# A helical minibinder against a MarR-type protein

The surface covered by the binder combined a largely nonpolar helix face, a neighboring strand with exposed backbone groups, and a small patch around the end of another helix. It belonged to an HTH MarR-type domain-containing protein from Rhodospirillales, and the 66-residue minibinder met it with its first and third helices.

Target sequence: MSDVKLHVGTAEDMAKRFAEAWHKAEQGQDVQESHLTFLDLDSLLAALTNKRMELLRHLHQQPARSVAALARGLGRDYKRVHEDVDALAQLGLIERNKTMVRVTVDEIQASLRL

Starting binder: MNLREKMKRALELFIKLVNGEASEEEIEELREVVREAIEEAKKSKDPTERGFEGYLYSFLLFLAAQ

Backbone model:
């Protein structure tokens, strides 16, 4: 598993971070951190709601065999959990296939410049 | 193209897009290459390549907001 650092920033920030990581990889340096940049704070907060963070913490401790099993473990409605899993998977924070649902990172850090 | 080549192409196209220089065809190529790179990075045995998922998802989030 790896760590992810969340940012609110510009498309130029996205390109700069990618280019810096790319340069390190070309030099054979280890690129252990991933960086996910949102265009504004509202988008970040909409993506990482309290319910979705609770889901991530639960799933990190107890990987699930399916979204249905995860919903039962959380005591939450299946459709709502499925929506949360889909959204988090589109951010790369959850990986799922036919046999498992798991969190991809151990730690989420946020860096917000004022 | 291999994964490393796709990532380099994605960066080049993204920079063009940010500079207002990308054609419609280049924007569509960017979407396709980013989606492909994400799927390939997920499968990669190289931890460095897997680490690029977040950077690639950032590009995808930007494209979705356009």
């Amino acid at each position: 598993m790896s760590d992810v650092k969340l940012h609110v920033g510009t498309a130029e920030d996205m390109a700069k971070r990618f280019a810096e990581a790319w340069h390190k990889a070309e030099q054979g340096q280890d690129v252990q951190e991933s960086h996910l940049t949102f265009l504004d704070l509202d988008s970040l907060l909409a993506a990482l709601t309290n319910k979705r963070m609770e889901l991530l913490r639960h799933l990190h401790q107890q990987p699930a065999r399916s979204v249905a099993a995860l919903a039962r473990g959380l005591g939450r409605d299946y459709k709502r959990v499925h929506e949360d899993v889909d959204a988090l998977a589109q951010l790369g924070l959850i990986e799922r296939n036919k046999t498992m649902v798991r969190v991809t990172v151990d730690e989420i850090q946020a860096s917000l410049r004022l | 193209m291999n994964l490393r080549e796709k990532m380099k192409r994605a960066l080049e196209l993204f920079i063009k897009l940010v500079n207002g220089e990308a054609s419609e065809e280049e924007i569509e190529e960017l979407r396709e290459v980013v989606r492909e790179a994400i799927e390939e990075a997920k499968k990669s045995k190289d931890p460095t390549e897997r680490g690029f998922e977040g950077y690639l998802y950032s590009f995808l989030l930007f494209l979705a907001a356009q």

All structures and binding effects described here came from computation, not experiment. Each round modified the reference, the best design up to that point, and was compared with it.

## Round 1: Phe59Tyr + Leu61Ala

In the binder's third helix, Phe59 lay against target Met14 and Phe18, and Leu61 against target Leu36, Phe38 and Leu91. The pair of mutations was predicted to impair binding severely and was discarded. No reliable pose emerged. Burying a hydroxyl or shortening the leucine could each have been costly.

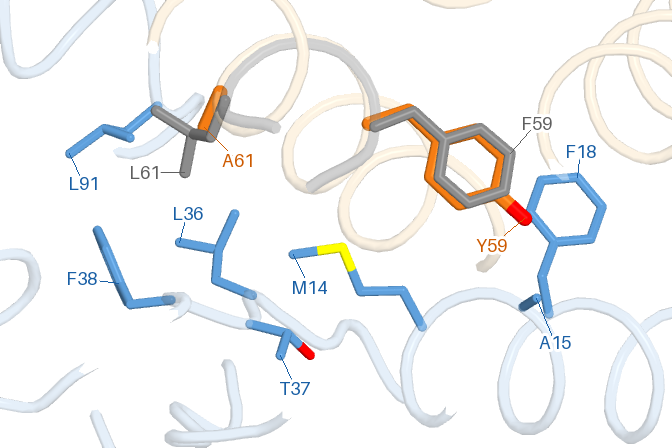
Phe59Tyr + Leu61Ala near target Met14, Phe18, Leu36, Phe38 and Leu91, with old side chains gray, new ones orange and target residues blue. In every panel, a dashed line is a polar contact in that particular model; the text goes by what most predictions agree on, which may be fewer bonds.

## Round 2: Ser58Lys

Binder Ser58 touched target Met14 and hydrogen-bonded to the backbone of target Thr37. The lysine variant was expected to be a much weaker binder and was dropped. It could not be placed with confidence; a long, positively charged side chain probably suited this site beside the strand poorly.

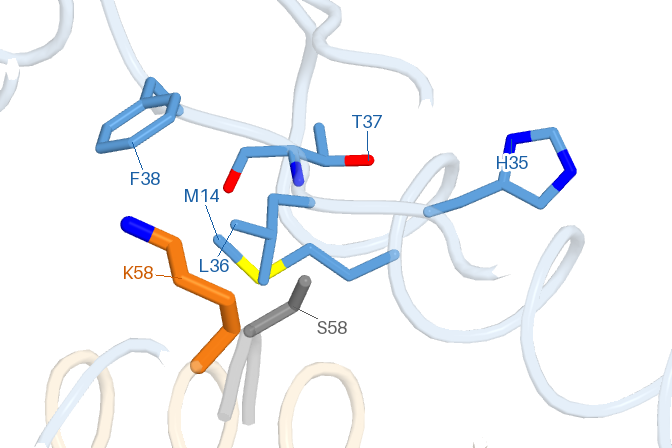
Ser58Lys beside target Met14, His35 and Thr37.

## Round 3: Phe14Ser

Phe14, in the binder's first helix, covered target Ala11, Met14 and Ala15. Serine was predicted to impair binding greatly, so the reference stood. Ser14 only grazed target Ala15, suggesting that this patch needed a larger nonpolar cover.

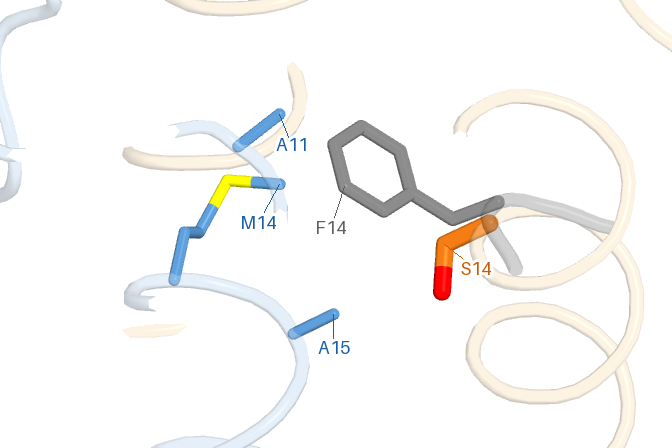
Phe14Ser facing target Ala11, Met14 and Ala15.

## Round 4: Tyr55Ile

Binder Tyr55 rested among target Arg17, Phe18, Ala21 and His35, and hydrogen-bonded to the backbones of target Glu33 and His35. A far weaker binder was expected with isoleucine, which was rejected. The pose became uncertain, perhaps because a short, branched side chain could not span the target's helix and strand as tyrosine had.

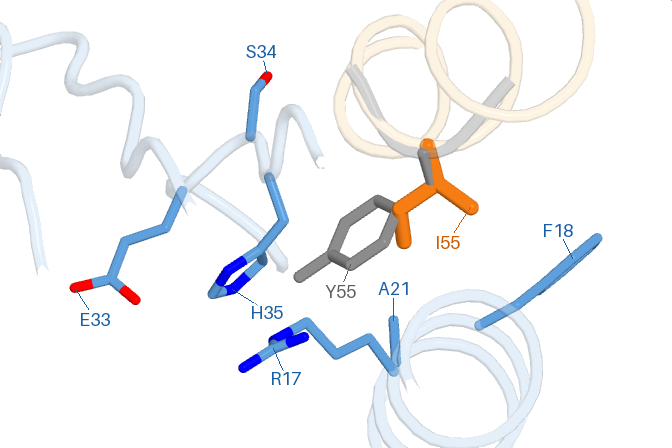
Tyr55Ile among target Arg17, Phe18, Glu33 and His35.

## Round 5: Tyr55Trp + Tyr57Glu

Binder Tyr55 bridged that helix and strand, while Tyr57 lay across target Gln90, Leu91 and Gly92. Together the mutations were predicted to impair binding sharply, and neither was kept. With no dependable model, crowding by tryptophan and loss of the ring at 57 both remained possible causes.

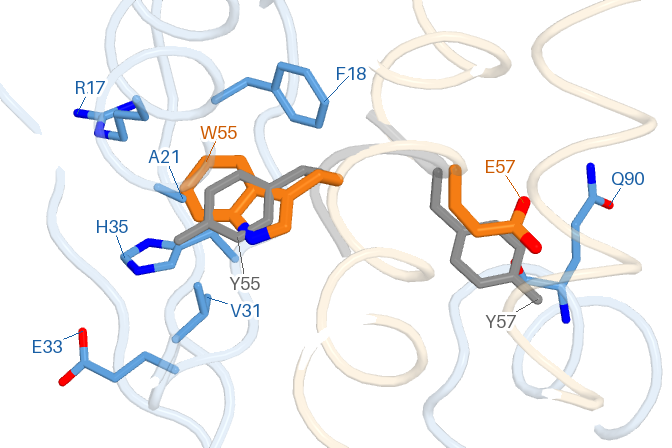
Tyr55Trp + Tyr57Glu near target Phe18, His35 and Gln90.

## Round 6: Phe62Arg

Binder Phe62 contacted target Ala11, Met14 and Leu39. The mutant was expected to be a much weaker binder and was set aside. Arginine kept those neighbors and hydrogen-bonded to the backbone of target Gly9, but binder Gly51 lost its bond to target Ser34. The new bond probably could not repay placing a charge on a nonpolar patch.

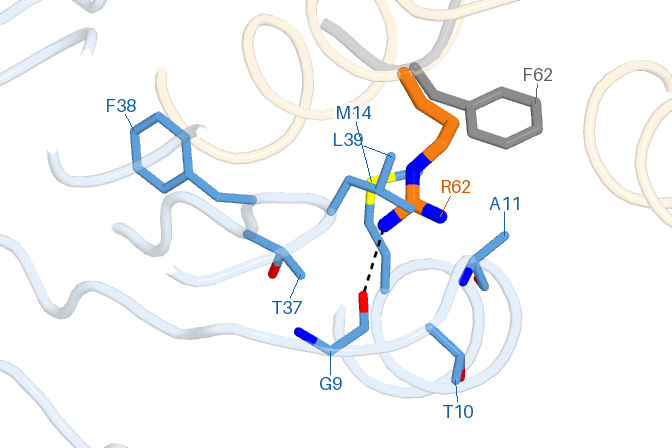
Phe62Arg beside target Gly9, Ala11, Met14 and Leu39.

## Round 7: Leu61Tyr + Phe62Met

Binder Leu61 sat against target Leu36, Phe38 and Leu91, and Phe62 against target Ala11, Met14 and Leu39. Predicted binding was badly impaired, leaving the reference unchanged. Tyr61 bonded to the backbone of target Ser43 but left Leu36 and Leu91, while Met62 lost target Ala11. Hydrogen bonds to target Glu33 and Ser34 also vanished, so the combination may have unsettled the third helix.

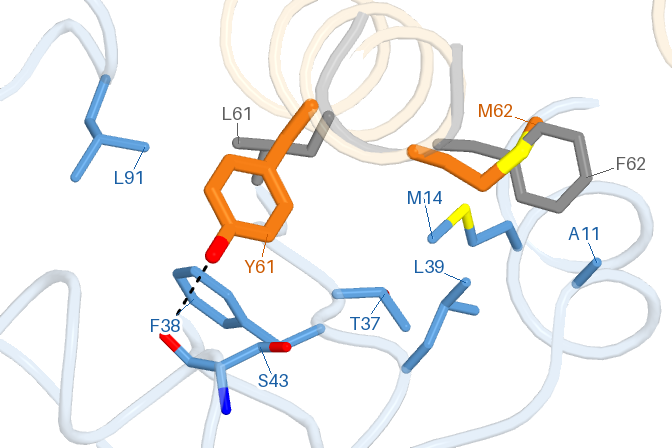
Leu61Tyr + Phe62Met near target Ala11, Phe38, Ser43 and Leu91.

## Round 8: Val18Leu + Phe52Tyr

Binder Val18 touched target Ala11, and Phe52 nestled among target Phe18, Ala21, Trp22 and Ala25. This design was expected to be a far weaker binder and went no further. Leu18 retained its contact, whereas Tyr52 kept only target Ala25. That pointed to a hydroxyl unwelcome in a nonpolar pocket, although neither mutation was tried alone.

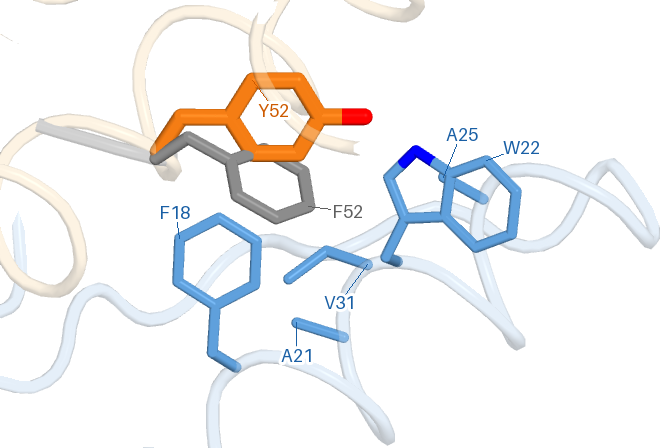
Phe52Tyr among target Phe18, Ala21, Trp22 and Ala25.

## Round 9: Phe52Asp + Tyr57Trp + Phe62Leu

Binder Phe52 occupied that pocket, Tyr57 covered target Gln90 through Gly92, and Phe62 met target Ala11, Met14 and Leu39. The combination was predicted to impair binding heavily and was abandoned. No trustworthy complex was obtained. Burying aspartate was a plausible cause, but the other mutations may have contributed.

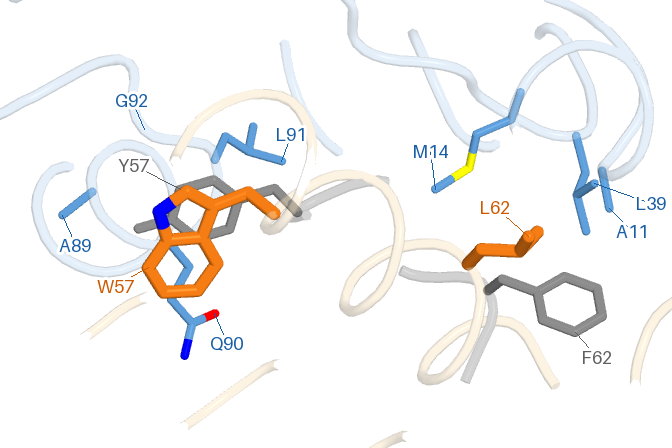
Tyr57Trp + Phe62Leu near target Met14, Leu39, Gln90 and Leu91.

## Round 10: Gly54Thr + Ala65Met

The backbone of binder Gly54 hydrogen-bonded to target Ser34, while Ala65 just brushed target Leu39. A weaker binder was expected, and the reference was retained. Met65 settled against Leu39, and Thr54 touched Ser34 and bonded to the backbone of target His35. However, binder Gly51 and Tyr55 lost backbone bonds to the strand, possibly because the added bulk hindered close approach.

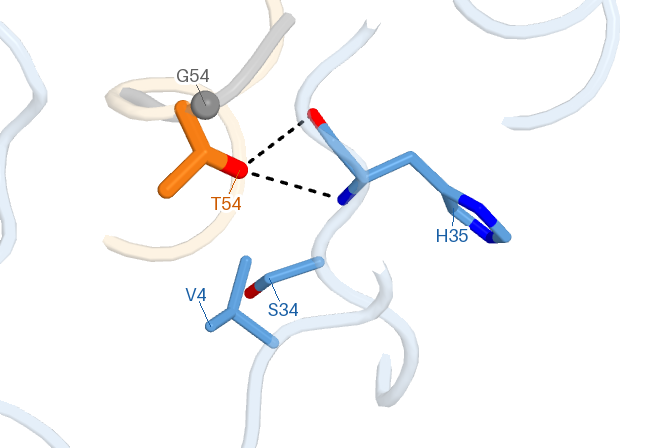
Gly54Thr beside target Ser34 and His35.

## Round 11: Phe14Leu + Ser58Asp

Binder Phe14 covered target Ala11, Met14 and Ala15, and Ser58 touched target Met14 and bonded to the Thr37 backbone. These mutations were predicted to improve binding, and the design became the reference. Leu14 still covered target Met14 and Ala15. Asp58 reached target His35 and Leu36 and bonded to both backbone and side chain of Thr37. This anchoring may have outweighed the loss of bonds to target Ser34, though leucine's share was unknown.

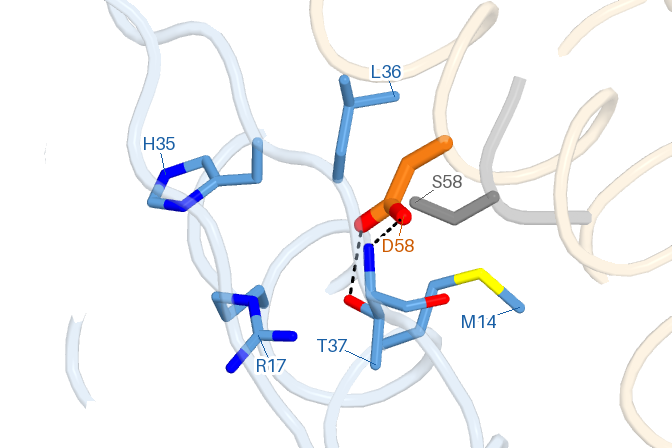
Ser58Asp beside target Met14, His35, Leu36 and Thr37.

## Round 12: Leu11Trp + Asp58Met + Phe59Ala

Binder Leu11 touched target Phe18 and Ala19, Asp58 gripped target Thr37, and Phe59 lay on target Met14 and Phe18. The triple mutant was expected to be a stronger binder and took over as the reference. Its pose shifted: Trp11 extended to target Trp22 and His23, Met58 traded hydrogen bonds for a reach to target Phe38, and Ala59 scarcely met target Met14. Removing the ring at 59 may have allowed a better seating, but no mutation could be credited individually.

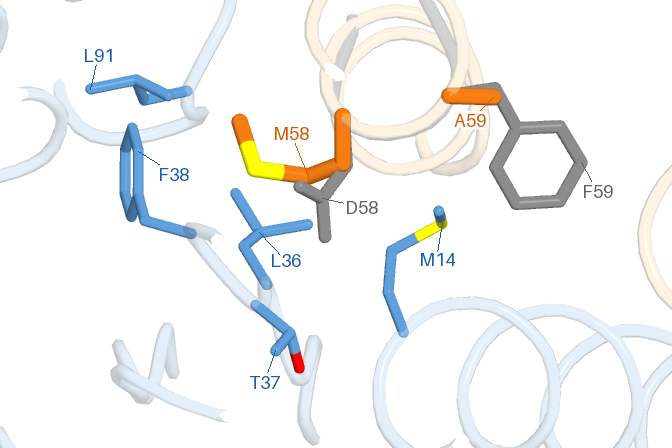
Asp58Met + Phe59Ala near target Met14, Thr37 and Phe38, with the old binder laid onto the new pose.

## Round 13: Trp11Leu

Binder Trp11 spread across target Phe18, Ala19, Trp22 and His23. Restoring leucine was predicted to improve binding, and the mutation was kept. Leu11 held all those neighbors except His23, and nearby binder residues also lost contacts. The contacts did not explain the gain, but tryptophan was evidently unnecessary in this pose.

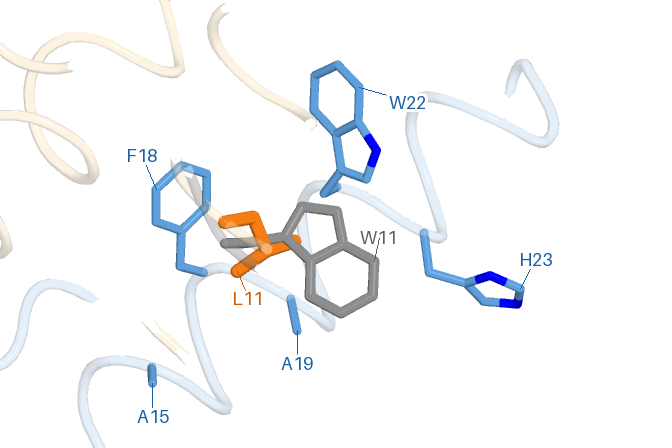
Trp11Leu facing target Phe18, Ala19, Trp22 and His23.

## Round 14: Met7Ile + Met58Asp

Binder Met7 touched target Trp22, and Met58 lay along target Met14, Leu36, Thr37 and Phe38. A stronger binder was expected, so both mutations entered the reference. Ile7 added contact with target Phe18, and Asp58 restored the bonds to target Thr37. Either could have helped.

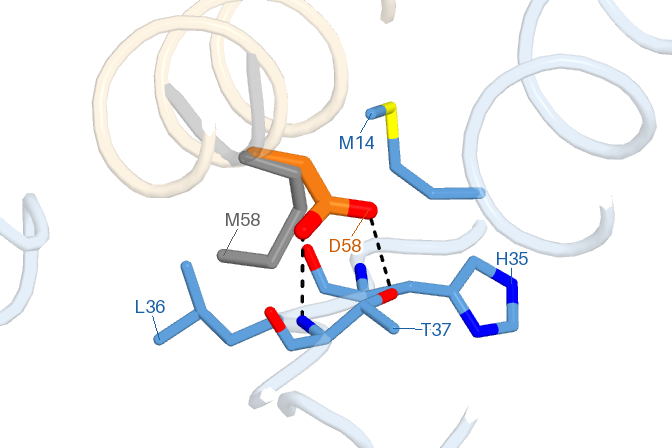
Met58Asp beside target Met14, His35 and Thr37, with the old binder laid onto the new pose.

## Round 15: Asp58Ser

Binder Asp58 touched target Met14, His35 and Leu36 and bonded to the backbone and side chain of target Thr37. Serine was predicted to impair binding greatly, and aspartate stayed. Ser58 bonded to the backbones of target His35 and Thr37 but lost the Thr37 side-chain bond and the Leu36 contact. This single mutation suggested that aspartate's reach and hydrogen bonding mattered.

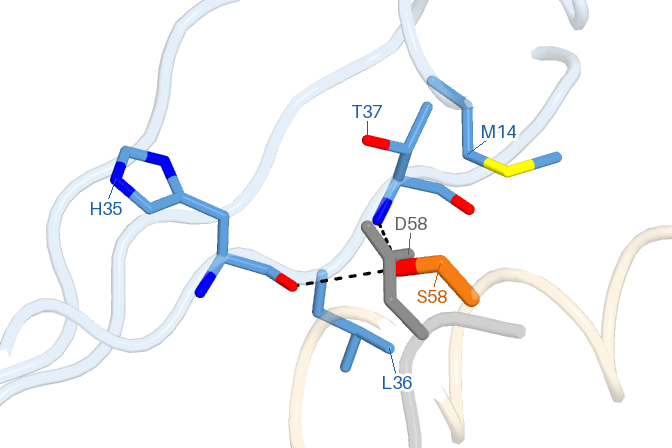
Asp58Ser beside target His35, Leu36 and Thr37.

## Round 16: Phe62Tyr

Binder Phe62 still covered target Ala11, Met14 and Leu39. Predicted binding was essentially unchanged with tyrosine, and the reference kept phenylalanine. Tyr62 made the same contacts, suggesting that the ring did the work and the hydroxyl was merely tolerated.

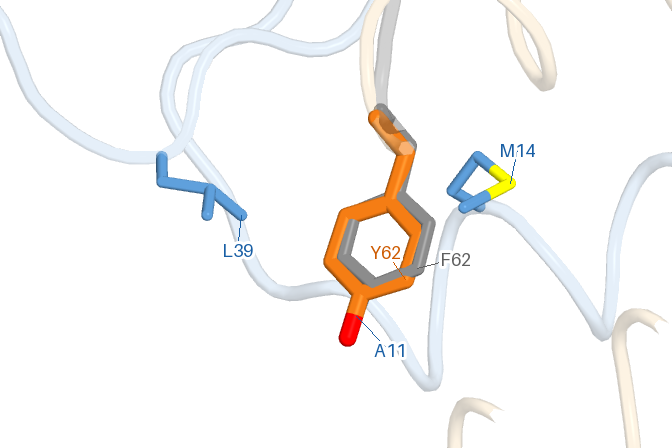
Phe62Tyr against target Ala11, Met14 and Leu39.

## The final design and what the target favored

The best design came from round 14 and differed from the start by Met7Ile + Phe14Leu + Ser58Asp + Phe59Ala. It was expected to be a far stronger binder than the starting design, and its interface was modelled with confidence.

Final binder: MNLREKIKRALELLIKLVNGEASEEEIEELREVVREAIEEAKKSKDPTERGFEGYLYDALLFLAAQ

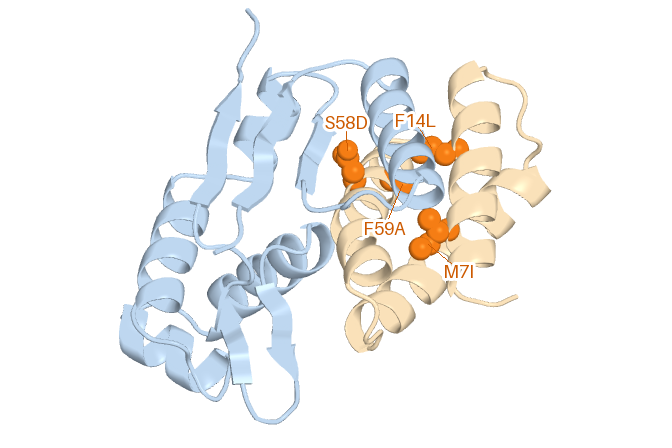
The final complex, with the target pale blue, the binder pale orange and side chains that differ from the start as orange spheres.

The predictions favored nonpolar cover for the target helix bearing Met14, Phe18 and Trp22. The binder supplied it through aliphatic side chains at 7, 11 and 14, phenylalanine at 52 and an aromatic ring at 62, while alanine sufficed at 59. Binder Tyr55 linked that helix to the strand, where aspartate at 58 was the favored partner for target Thr37, although methionine was workable. Binder Tyr57 and Leu61 covered the area around target Leu91.

The predictions argued against serine at binder position 14, isoleucine at 55, lysine or serine at 58, and arginine at 62. Polar groups at 52, bulk at 54 and replacements at 57 or 61 also appeared only in disfavored designs, but always alongside other mutations, so those warnings were less certain.